# Reading a binding site, one mutation at a time

On one face of this target, an arginine stands out from a strip of mostly greasy and uncharged residues. A binder that settles here has to satisfy that positive charge and also cover the oily surface beside it. The target is a phenylacetic acid degradation protein from Bacillaceae, and the binder is a small three-helix protein of 64 residues.

Target sequence: MTVKYATLEERFNASPFFAHLGFKLLQGDKDGIVLELPIKKHLINTNGTVHGGVYATMLDNIMSISVRDVVNKDIVTVNLNVNYFAAIQKGVLIGKAKILQQGYRIVTCEGEVTNEEGDVLAKATGVFKVKHSTGG

Starting binder sequence: DKKDLSPEEQLDAQRMANMIRAILRLFEYDDDDGDFTEEDYQLAENLMQEFEEKYGDAFYLFLN

Structure prediction before any mutation:
Amino acid sequence: MTVKYATLEERFNASPFFAHLGFKLLQGDKDGIVLELPIKKHLINTNGTVHGGVYATMLDNIMSISVRDVVNKDIVTVNLNVNYFAAIQKGVLIGKAKILQQGYRIVTCEGEVTNEEGDVLAKATGVFKVKHSTGG
Amino acid sequence: DKKDLSPEEQLDAQRMANMIRAILRLFEYDDDDGDFTEEDYQLAENLMQEFEEKYGDAFYLFLN
Repeated sequence: MTVKYATLEERFNASPFFAHLGFKLLQGDKDGIVLELPIKKHLINTNGTVHGGVYATMLDNIMSISVRDVVNKDIVTVNLNVNYFAAIQKGVLIGKAKILQQGYRIVTCEGEVTNEEGDVLAKATGVFKVKHSTGG
Repeated sequence: DKKDLSPEEQLDAQRMANMIRAILRLFEYDDDDGDFTEEDYQLAENLMQEFEEKYGDAFYLFLN
């Protein structure tokens, strides 16, 4: 069963850092887990467009959250490769992820950030390692 | 040969190669979390096979 929308959003919003930045986590029936970020002044670099680091943060988070939702274990990002395609100055950033393959300890994933119209702004691939033993 | 691939194909090939390299390094240098399983080796083999089907013998061109 899909985790209920309010429960997942409530857990994510418990992070003061992500809440302060303006991230919103949504879980829909069709698209799965979606990360939204309304563009605000503090996200804009000196060139008047969204910082590249914002895209990388969104991509790592949406992929990590999506992988954790499937494996229900702690994970570690092993590799993250980001490509940037377009700049944006206003609107809403939308992050989505797709799990490519799932092994026992290894999960491969891809993610993308678009605007509200679906134009691709950044894409990433990720390799994650699943922690099957509990620490301590 | 990279020049026979479109820019989009080169990017896709590079992205796949990056994942394959990361996985192969993990097999070589992993910490004490335990051994990889047949599922993990199959995942790597599937990705390498997918690369070969799409781009043939070009993997060595993307190893950097």

Nothing here was tested in a laboratory: the structures are computed, and each effect is judged by how well a prediction model rates the interface.

The arginine is Arg105 of the target, in a loop beside Gly103 and Tyr104. In the starting model, the binder's helix 1 lies across the target's strands, with Met19, Ala22, Ile23 and Leu26 facing residues such as Leu100, Ile106 and Val127. The binder's next loop brings Asp30 and Phe36 to Arg105. Helix 2 then adds Asp40, whose side chain hydrogen-bonds to the target's backbone at Tyr104, Arg105 and Ile106.

## Helix 1 and the loop that follows it

Problem: Lys3 sits in the loop before the binder's helix 1 and has no steady contact with the target. What does Lys3→Pro do?

Solution: Predicted binding stays about the same, so the best design so far is still the starting one. Pro3 has no steady contact either. The likely reason is simple: the site does not feel this position.

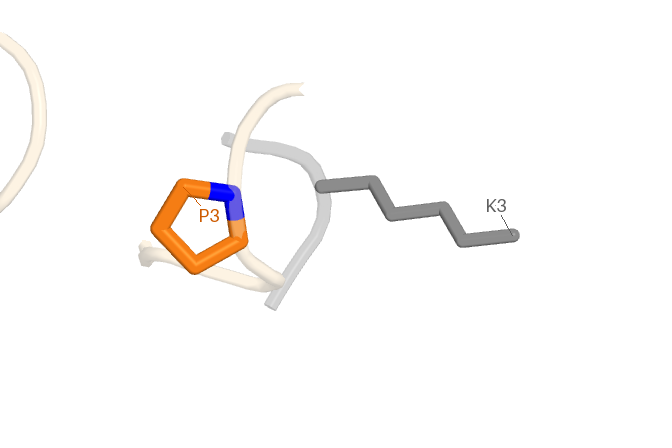
Lys3→Pro, with the old side chain in gray and the new one in orange; no target residue, which would be blue, is close enough to be drawn. Only one of the repeated predictions is pictured each time, with dashes for its possible hydrogen bonds; some don't hold up in repeat predictions, and the text doesn't count them.

Problem: Met19 in the middle of helix 1 rests on the target's Leu100, Thr108, Thr125 and Val127, while its neighbour Ala22 touches Asn79 and Val127. What happens with Met19→Lys + Ala22→Gly?

Solution: The double mutant is predicted to destabilize the complex, and it is not kept. The model gives no reliable placement, so the new contacts cannot be read. Lysine probably brings a charge to a largely nonpolar patch, but the pair does not show how much each mutation costs.

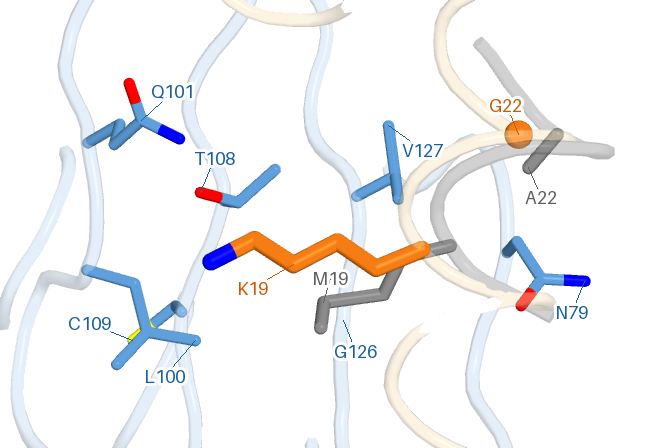
Met19→Lys and Ala22→Gly, with the target's Asn79, Leu100, Gln101, Thr108, Cys109, Gly126 and Val127.

Problem: Two phenylalanines meet the target's Ile106: Phe27 at the end of helix 1, and Phe36 in the loop, which also lies against Arg105. Can leucine stand in for both, as Phe27→Leu + Phe36→Leu?

Solution: This mutant underperforms the best design so far in silico by a wide margin, and the design stays unchanged. Its pose is too uncertain to list contacts. Both mutations give up an aromatic ring, which may matter beside Arg105, though either one could be to blame.

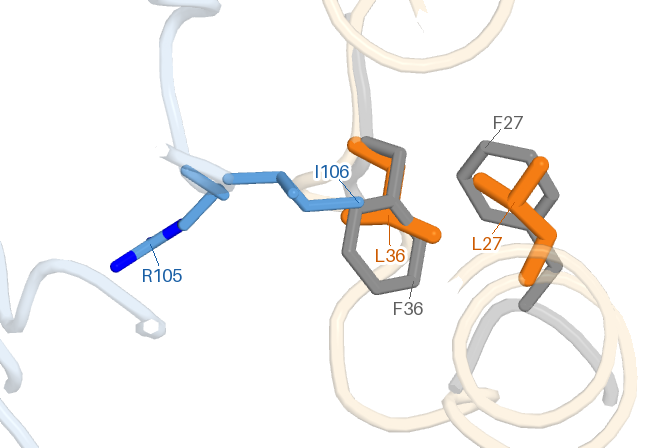
Phe36→Leu and Phe27→Leu, with the target's Arg105 and Ile106.

Problem: Ile23 in helix 1 covers the target's Ile106 and Val127, and Phe36 covers Arg105 and Ile106. What if the first becomes larger and the second gains a hydroxyl, as Ile23→Phe + Phe36→Tyr?

Solution: The change is predicted to impair binding severely, and it is dropped. Again the model is unsure where the binder sits. Phenylalanine may be too bulky for position 23, but this mutant alone cannot separate that from the effect of Tyr36.

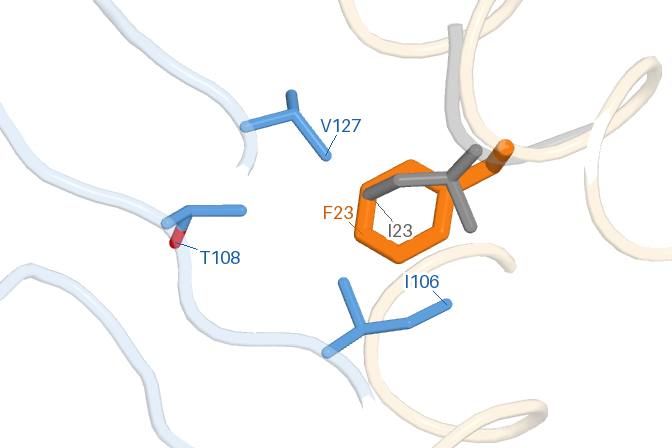
Ile23→Phe, with the target's Ile106, Thr108 and Val127.

Problem: Glu9, near the start of helix 1, has no steady contact with the target. Does removing its charge with Glu9→Gln matter?

Solution: No clear difference is predicted, and the starting design remains the reference. Gln9 makes no steady contact. Leu26 of the binder loses its touch on the target's Lys129, yet the rating hardly moves. A charge this far from the target probably has little to act on.

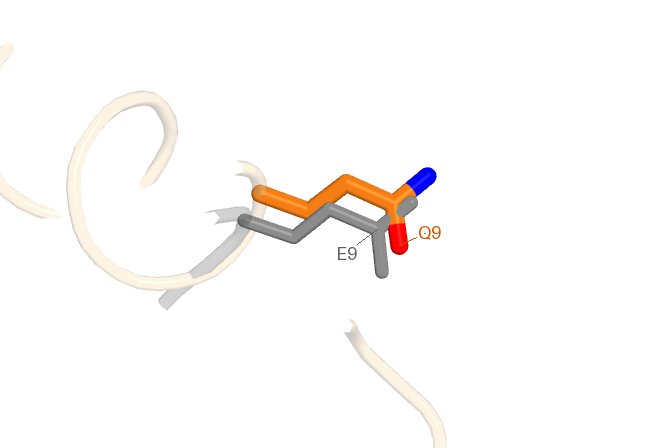
Glu9→Gln, with no target residue close enough to be drawn.

## Helix 2 and the middle of helix 1

Problem: Leu43 in helix 2 lies against the target's Gln101, Gln102 and Ile106, and its backbone hydrogen-bonds to Gln101. Leu61, in helix 3, has no steady contact. What does Leu43→Ala + Leu61→Asp do?

Solution: This mutant is predicted to stabilize the complex and becomes the best design so far. Ala43 makes only slight contact with Gln101, Gln102 and Gly103, while the binder's Arg15 gains a hydrogen bond to the target's Asn83. A smaller side chain may fit better beside the polar glutamines, but Asp61 could equally account for the gain. The contacts do not settle it.

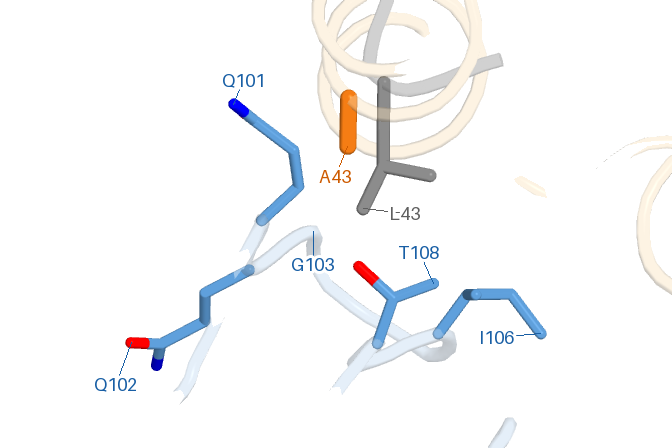
Leu43→Ala, with the target's Gln101, Gln102, Gly103, Ile106 and Thr108.

Problem: In this new design, Ala22 touches only the target's Asn79. Does a larger greasy side chain, Ala22→Ile, make better use of the spot?

Solution: Binding is predicted to be much the same, so Ala22 stays. Ile22 reaches both Asn79 and Val127, but nearby Asn18 loses its hydrogen bond to the target's Asn81, and Arg15 loses a backbone hydrogen bond to Thr125. The added nonpolar contact is perhaps offset by these losses.

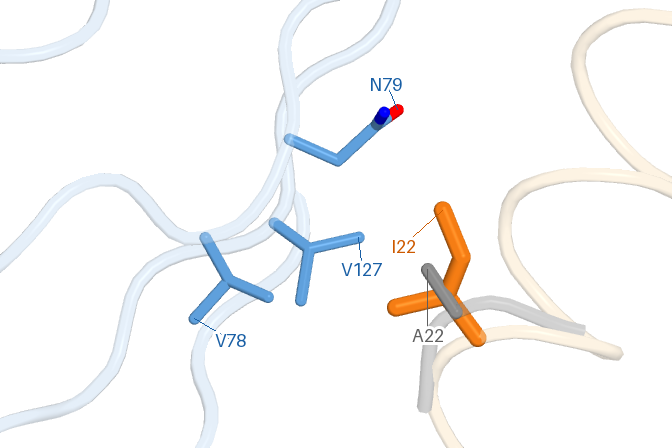
Ala22→Ile, with the target's Val78, Asn79 and Val127.

Problem: Met19 still rests on Leu100, Thr108, Thr125 and Val127, and Ala22 on Asn79. How does the best design so far take a large ring and a polar neighbour, Met19→Trp + Ala22→Asn?

Solution: It takes them badly: the mutant is predicted to destabilize the complex strongly and is set aside. No trustworthy set of new contacts comes out of the model. Tryptophan is much larger than methionine and may not fit, although Asn22 may share the blame.

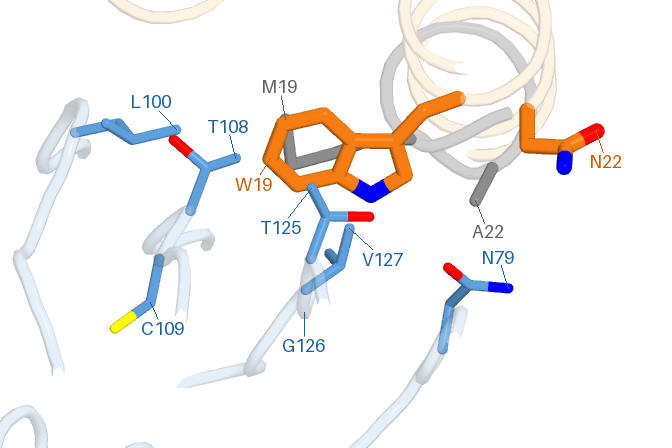
Met19→Trp and Ala22→Asn, with the target's Asn79, Leu100, Thr108, Cys109, Thr125, Gly126 and Val127.

## The loop, helix 2 and their neighbours

Problem: Asp35 in the binder's loop hydrogen-bonds to Arg105 through its own backbone. Asp40 in helix 2 uses its side chain to bond to the target's backbone at Tyr104, Arg105 and Ile106. What do the modest-looking swaps Asp35→Glu + Asp40→Gln do?

Solution: The mutant falls far behind the best design so far in silico, which therefore stands. The new pose is not dependable enough to describe. Gln40 lacks the negative charge that Asp40 holds near Arg105, a plausible cause, but the longer Glu35 cannot be excluded.

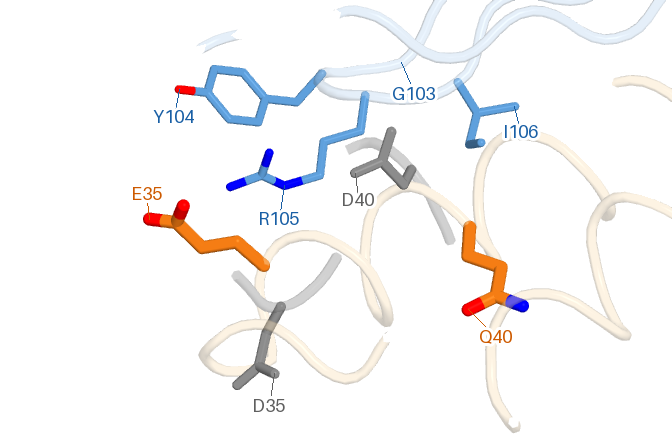
Asp40→Gln and Asp35→Glu, with the target's Gly103, Tyr104, Arg105 and Ile106.

Problem: Met16 in helix 1 has no steady contact with the target. What does a polar ring bring there, as Met16→His?

Solution: It is predicted to improve binding, and the mutant becomes the best design so far. His16 hydrogen-bonds to the target's Glu110 and rests on Thr125. This is a single mutation, so the gain belongs to it. The likely reason is that a polar side chain can pair with the acidic Glu110, which methionine cannot do.

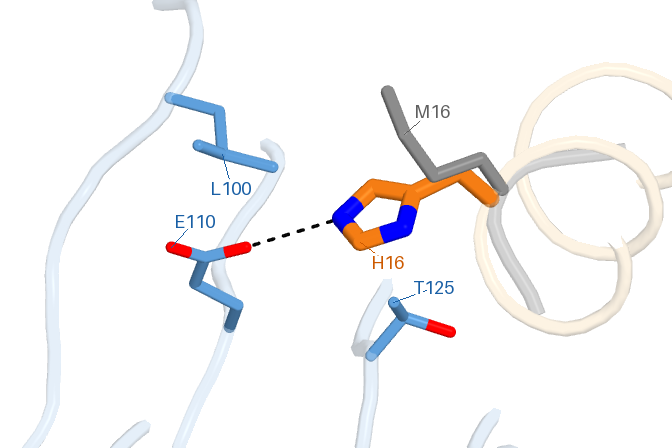
Met16→His, with the target's Leu100, Glu110 and Thr125.

Problem: Glu50, in helix 2, has no steady contact with the target. Does Glu50→Ala change anything?

Solution: Hardly: the prediction comes out level, and Glu50 is retained. Ala50 touches nothing on the target either, which fits a position outside the interface.

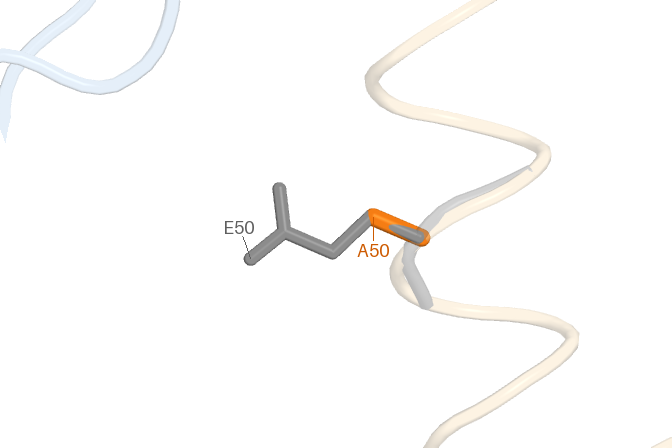
Glu50→Ala, with no target residue close enough to be drawn.

Problem: Ile23 lies against the target's Ile106, Thr108 and Val127, and Phe36 against Arg105 and Ile106. What if position 23 is trimmed slightly while position 36 gains a hydroxyl, as Ile23→Val + Phe36→Tyr?

Solution: The pair outperforms the best design so far in silico and replaces it. Val23 keeps Ile106 and Val127, Tyr36 keeps Arg105 and Ile106, and the binder's Asp33 gains a salt bridge with Lys129. Since Tyr36 is accepted here, the earlier failure with Phe23 points to that bulkier side chain, with the caution that the surrounding design has changed. The gain itself cannot be divided between the two mutations.

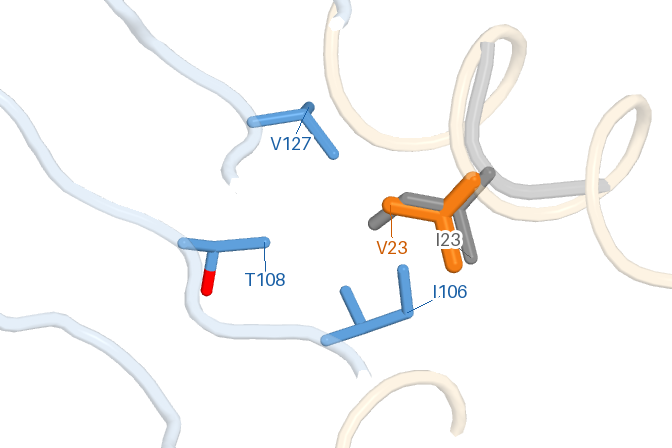
Ile23→Val, with the target's Ile106, Thr108 and Val127.

## From Arg105 across to Phe85

Problem: Asp40 still bonds to the target's backbone around Arg105, and Asn46, further along helix 2, hydrogen-bonds to Gln101. What follows from Asp40→Tyr + Asn46→Ile?

Solution: The mutant is predicted to impair binding, so both original residues stay. Tyr40 still lies against Arg105 and Ile106 but has none of the former hydrogen bonds, and Ile46 has no steady contact. Isoleucine's side chain cannot hydrogen-bond to Gln101, and Tyr40 lacks aspartate's charge; either loss may count.

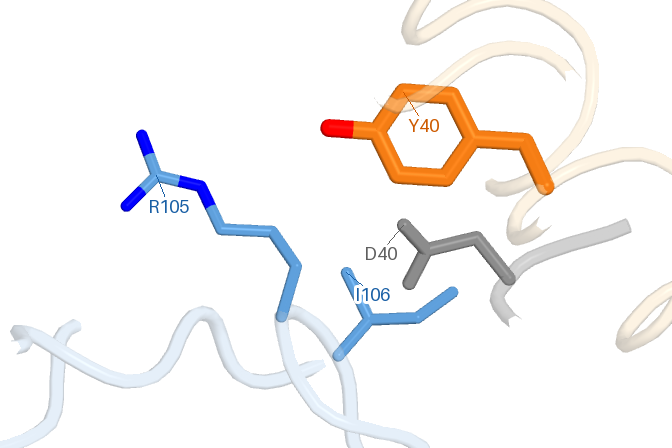
Asp40→Tyr, with the target's Arg105 and Ile106.

Problem: Lys54 in helix 2 has no steady contact with the target. Does Lys54→Gln, which removes a positive charge, have an effect?

Solution: None that stands out in the prediction, and the design is left alone. Gln54 touches nothing steadily. Elsewhere, the binder's Asp12 forms a salt bridge with Lys123, and Arg15 moves from Asn83 towards Asn81 and Thr125. These shifts have no clear link to the mutation.

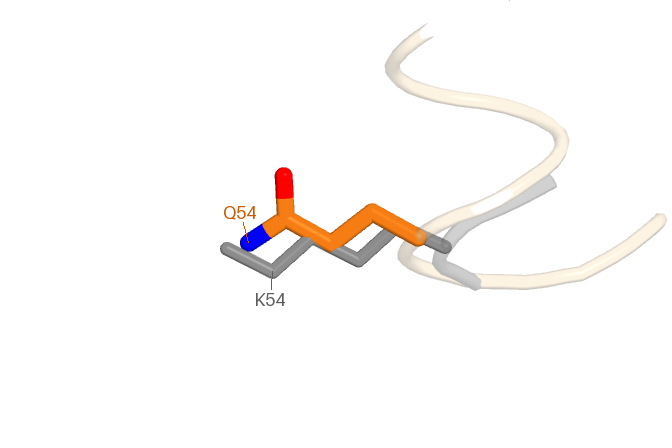
Lys54→Gln, with no target residue close enough to be drawn.

Problem: Leu11 in helix 1 rests on the target's Phe85, and Asn18 hydrogen-bonds to Asn81. What does Leu11→Tyr + Asn18→Pro do?

Solution: The complex is predicted to be less stable, and the mutant is not adopted. Tyr11 keeps Phe85 and adds a hydrogen bond to Asn83, but Pro18 only grazes Asn79 and Asn81. Proline tends to disrupt a helix, which makes it the likelier culprit, though the two mutations are not tested apart.

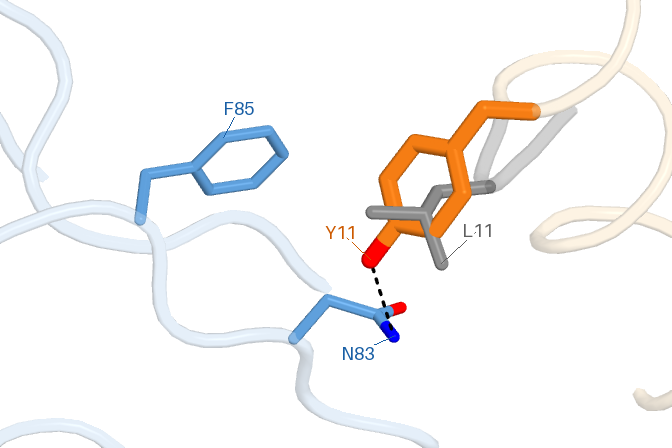
Leu11→Tyr, with the target's Asn83 and Phe85.

Problem: Glu8 in helix 1 and Met48 in helix 2 have no steady contact with the target. What do the conservative swaps Glu8→Asp + Met48→Leu do?

Solution: The two designs are predicted to bind about equally well, so the existing one is kept. Asp8 makes slight contact with Phe85, and Leu48 makes none. Asn18 loses its hydrogen bond to Asn81 without a visible penalty. Both swaps preserve charge or greasy character, which may be why so little changes.

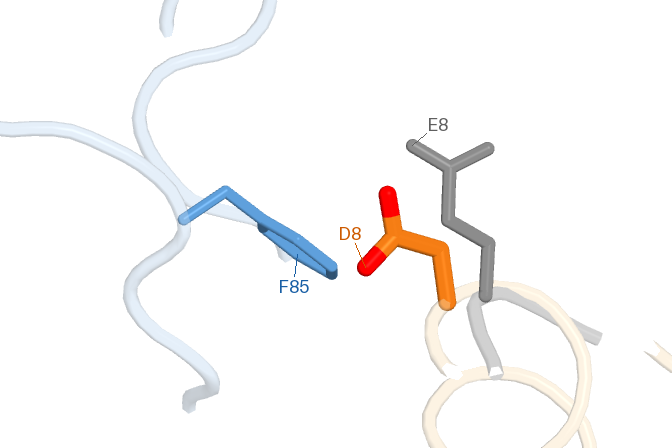
Glu8→Asp, with the target's Phe85.

## The whole interface

The overall best design is the one that carries Leu43→Ala, Leu61→Asp, Met16→His, Ile23→Val and Phe36→Tyr. It is predicted to bind far better than the starting design.

Final binder sequence: DKKDLSPEEQLDAQRHANMIRAVLRLFEYDDDDGDYTEEDYQAAENLMQEFEEKYGDAFYDFLN

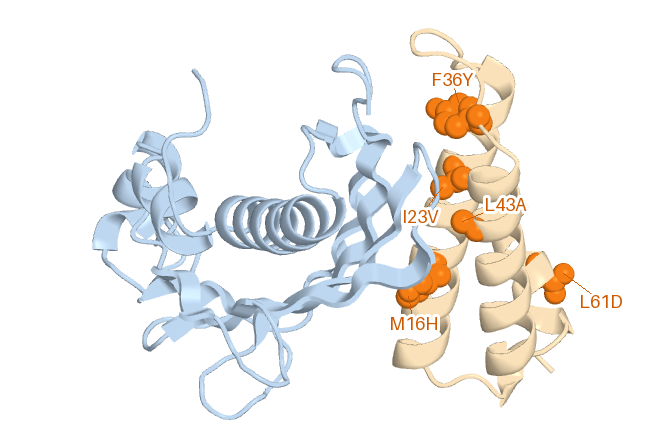
The whole final complex, with the target in pale blue, the binder in pale orange, and the side chains that differ from the start as orange spheres.

## What this target wants from a binder

The predictions favor a binder with a greasy stripe on helix 1, a polar edge beside it and an acidic residue near Arg105.

For the stripe, Met19 suits the patch formed by Leu100, Thr108, Thr125 and Val127. Lysine and tryptophan there both come with losses, each alongside a change at position 22. Position 22 itself accepts alanine or isoleucine about equally. Position 23 favors a compact branched side chain, valine or isoleucine, against Ile106 and Val127, and phenylalanine is best avoided.

At the polar edge, His16 facing Glu110 is the clearest single lesson. Asn18 can bond to Asn81, but that bond comes and goes without much effect; proline there is a risk.

Around Arg105, the predictions favor an aromatic residue at position 36, either phenylalanine or tyrosine, and aspartate at position 40. Both replacements tried for Asp40 do worse, though always with a partner mutation. On helix 2, Asn46 suits Gln101, and a small residue at position 43 is compatible with the best design.

Positions 3, 9, 50 and 54 lie outside the steady contacts, and changing them brings little. The predictions point to effort spent on the stripe, the edge and the arginine instead.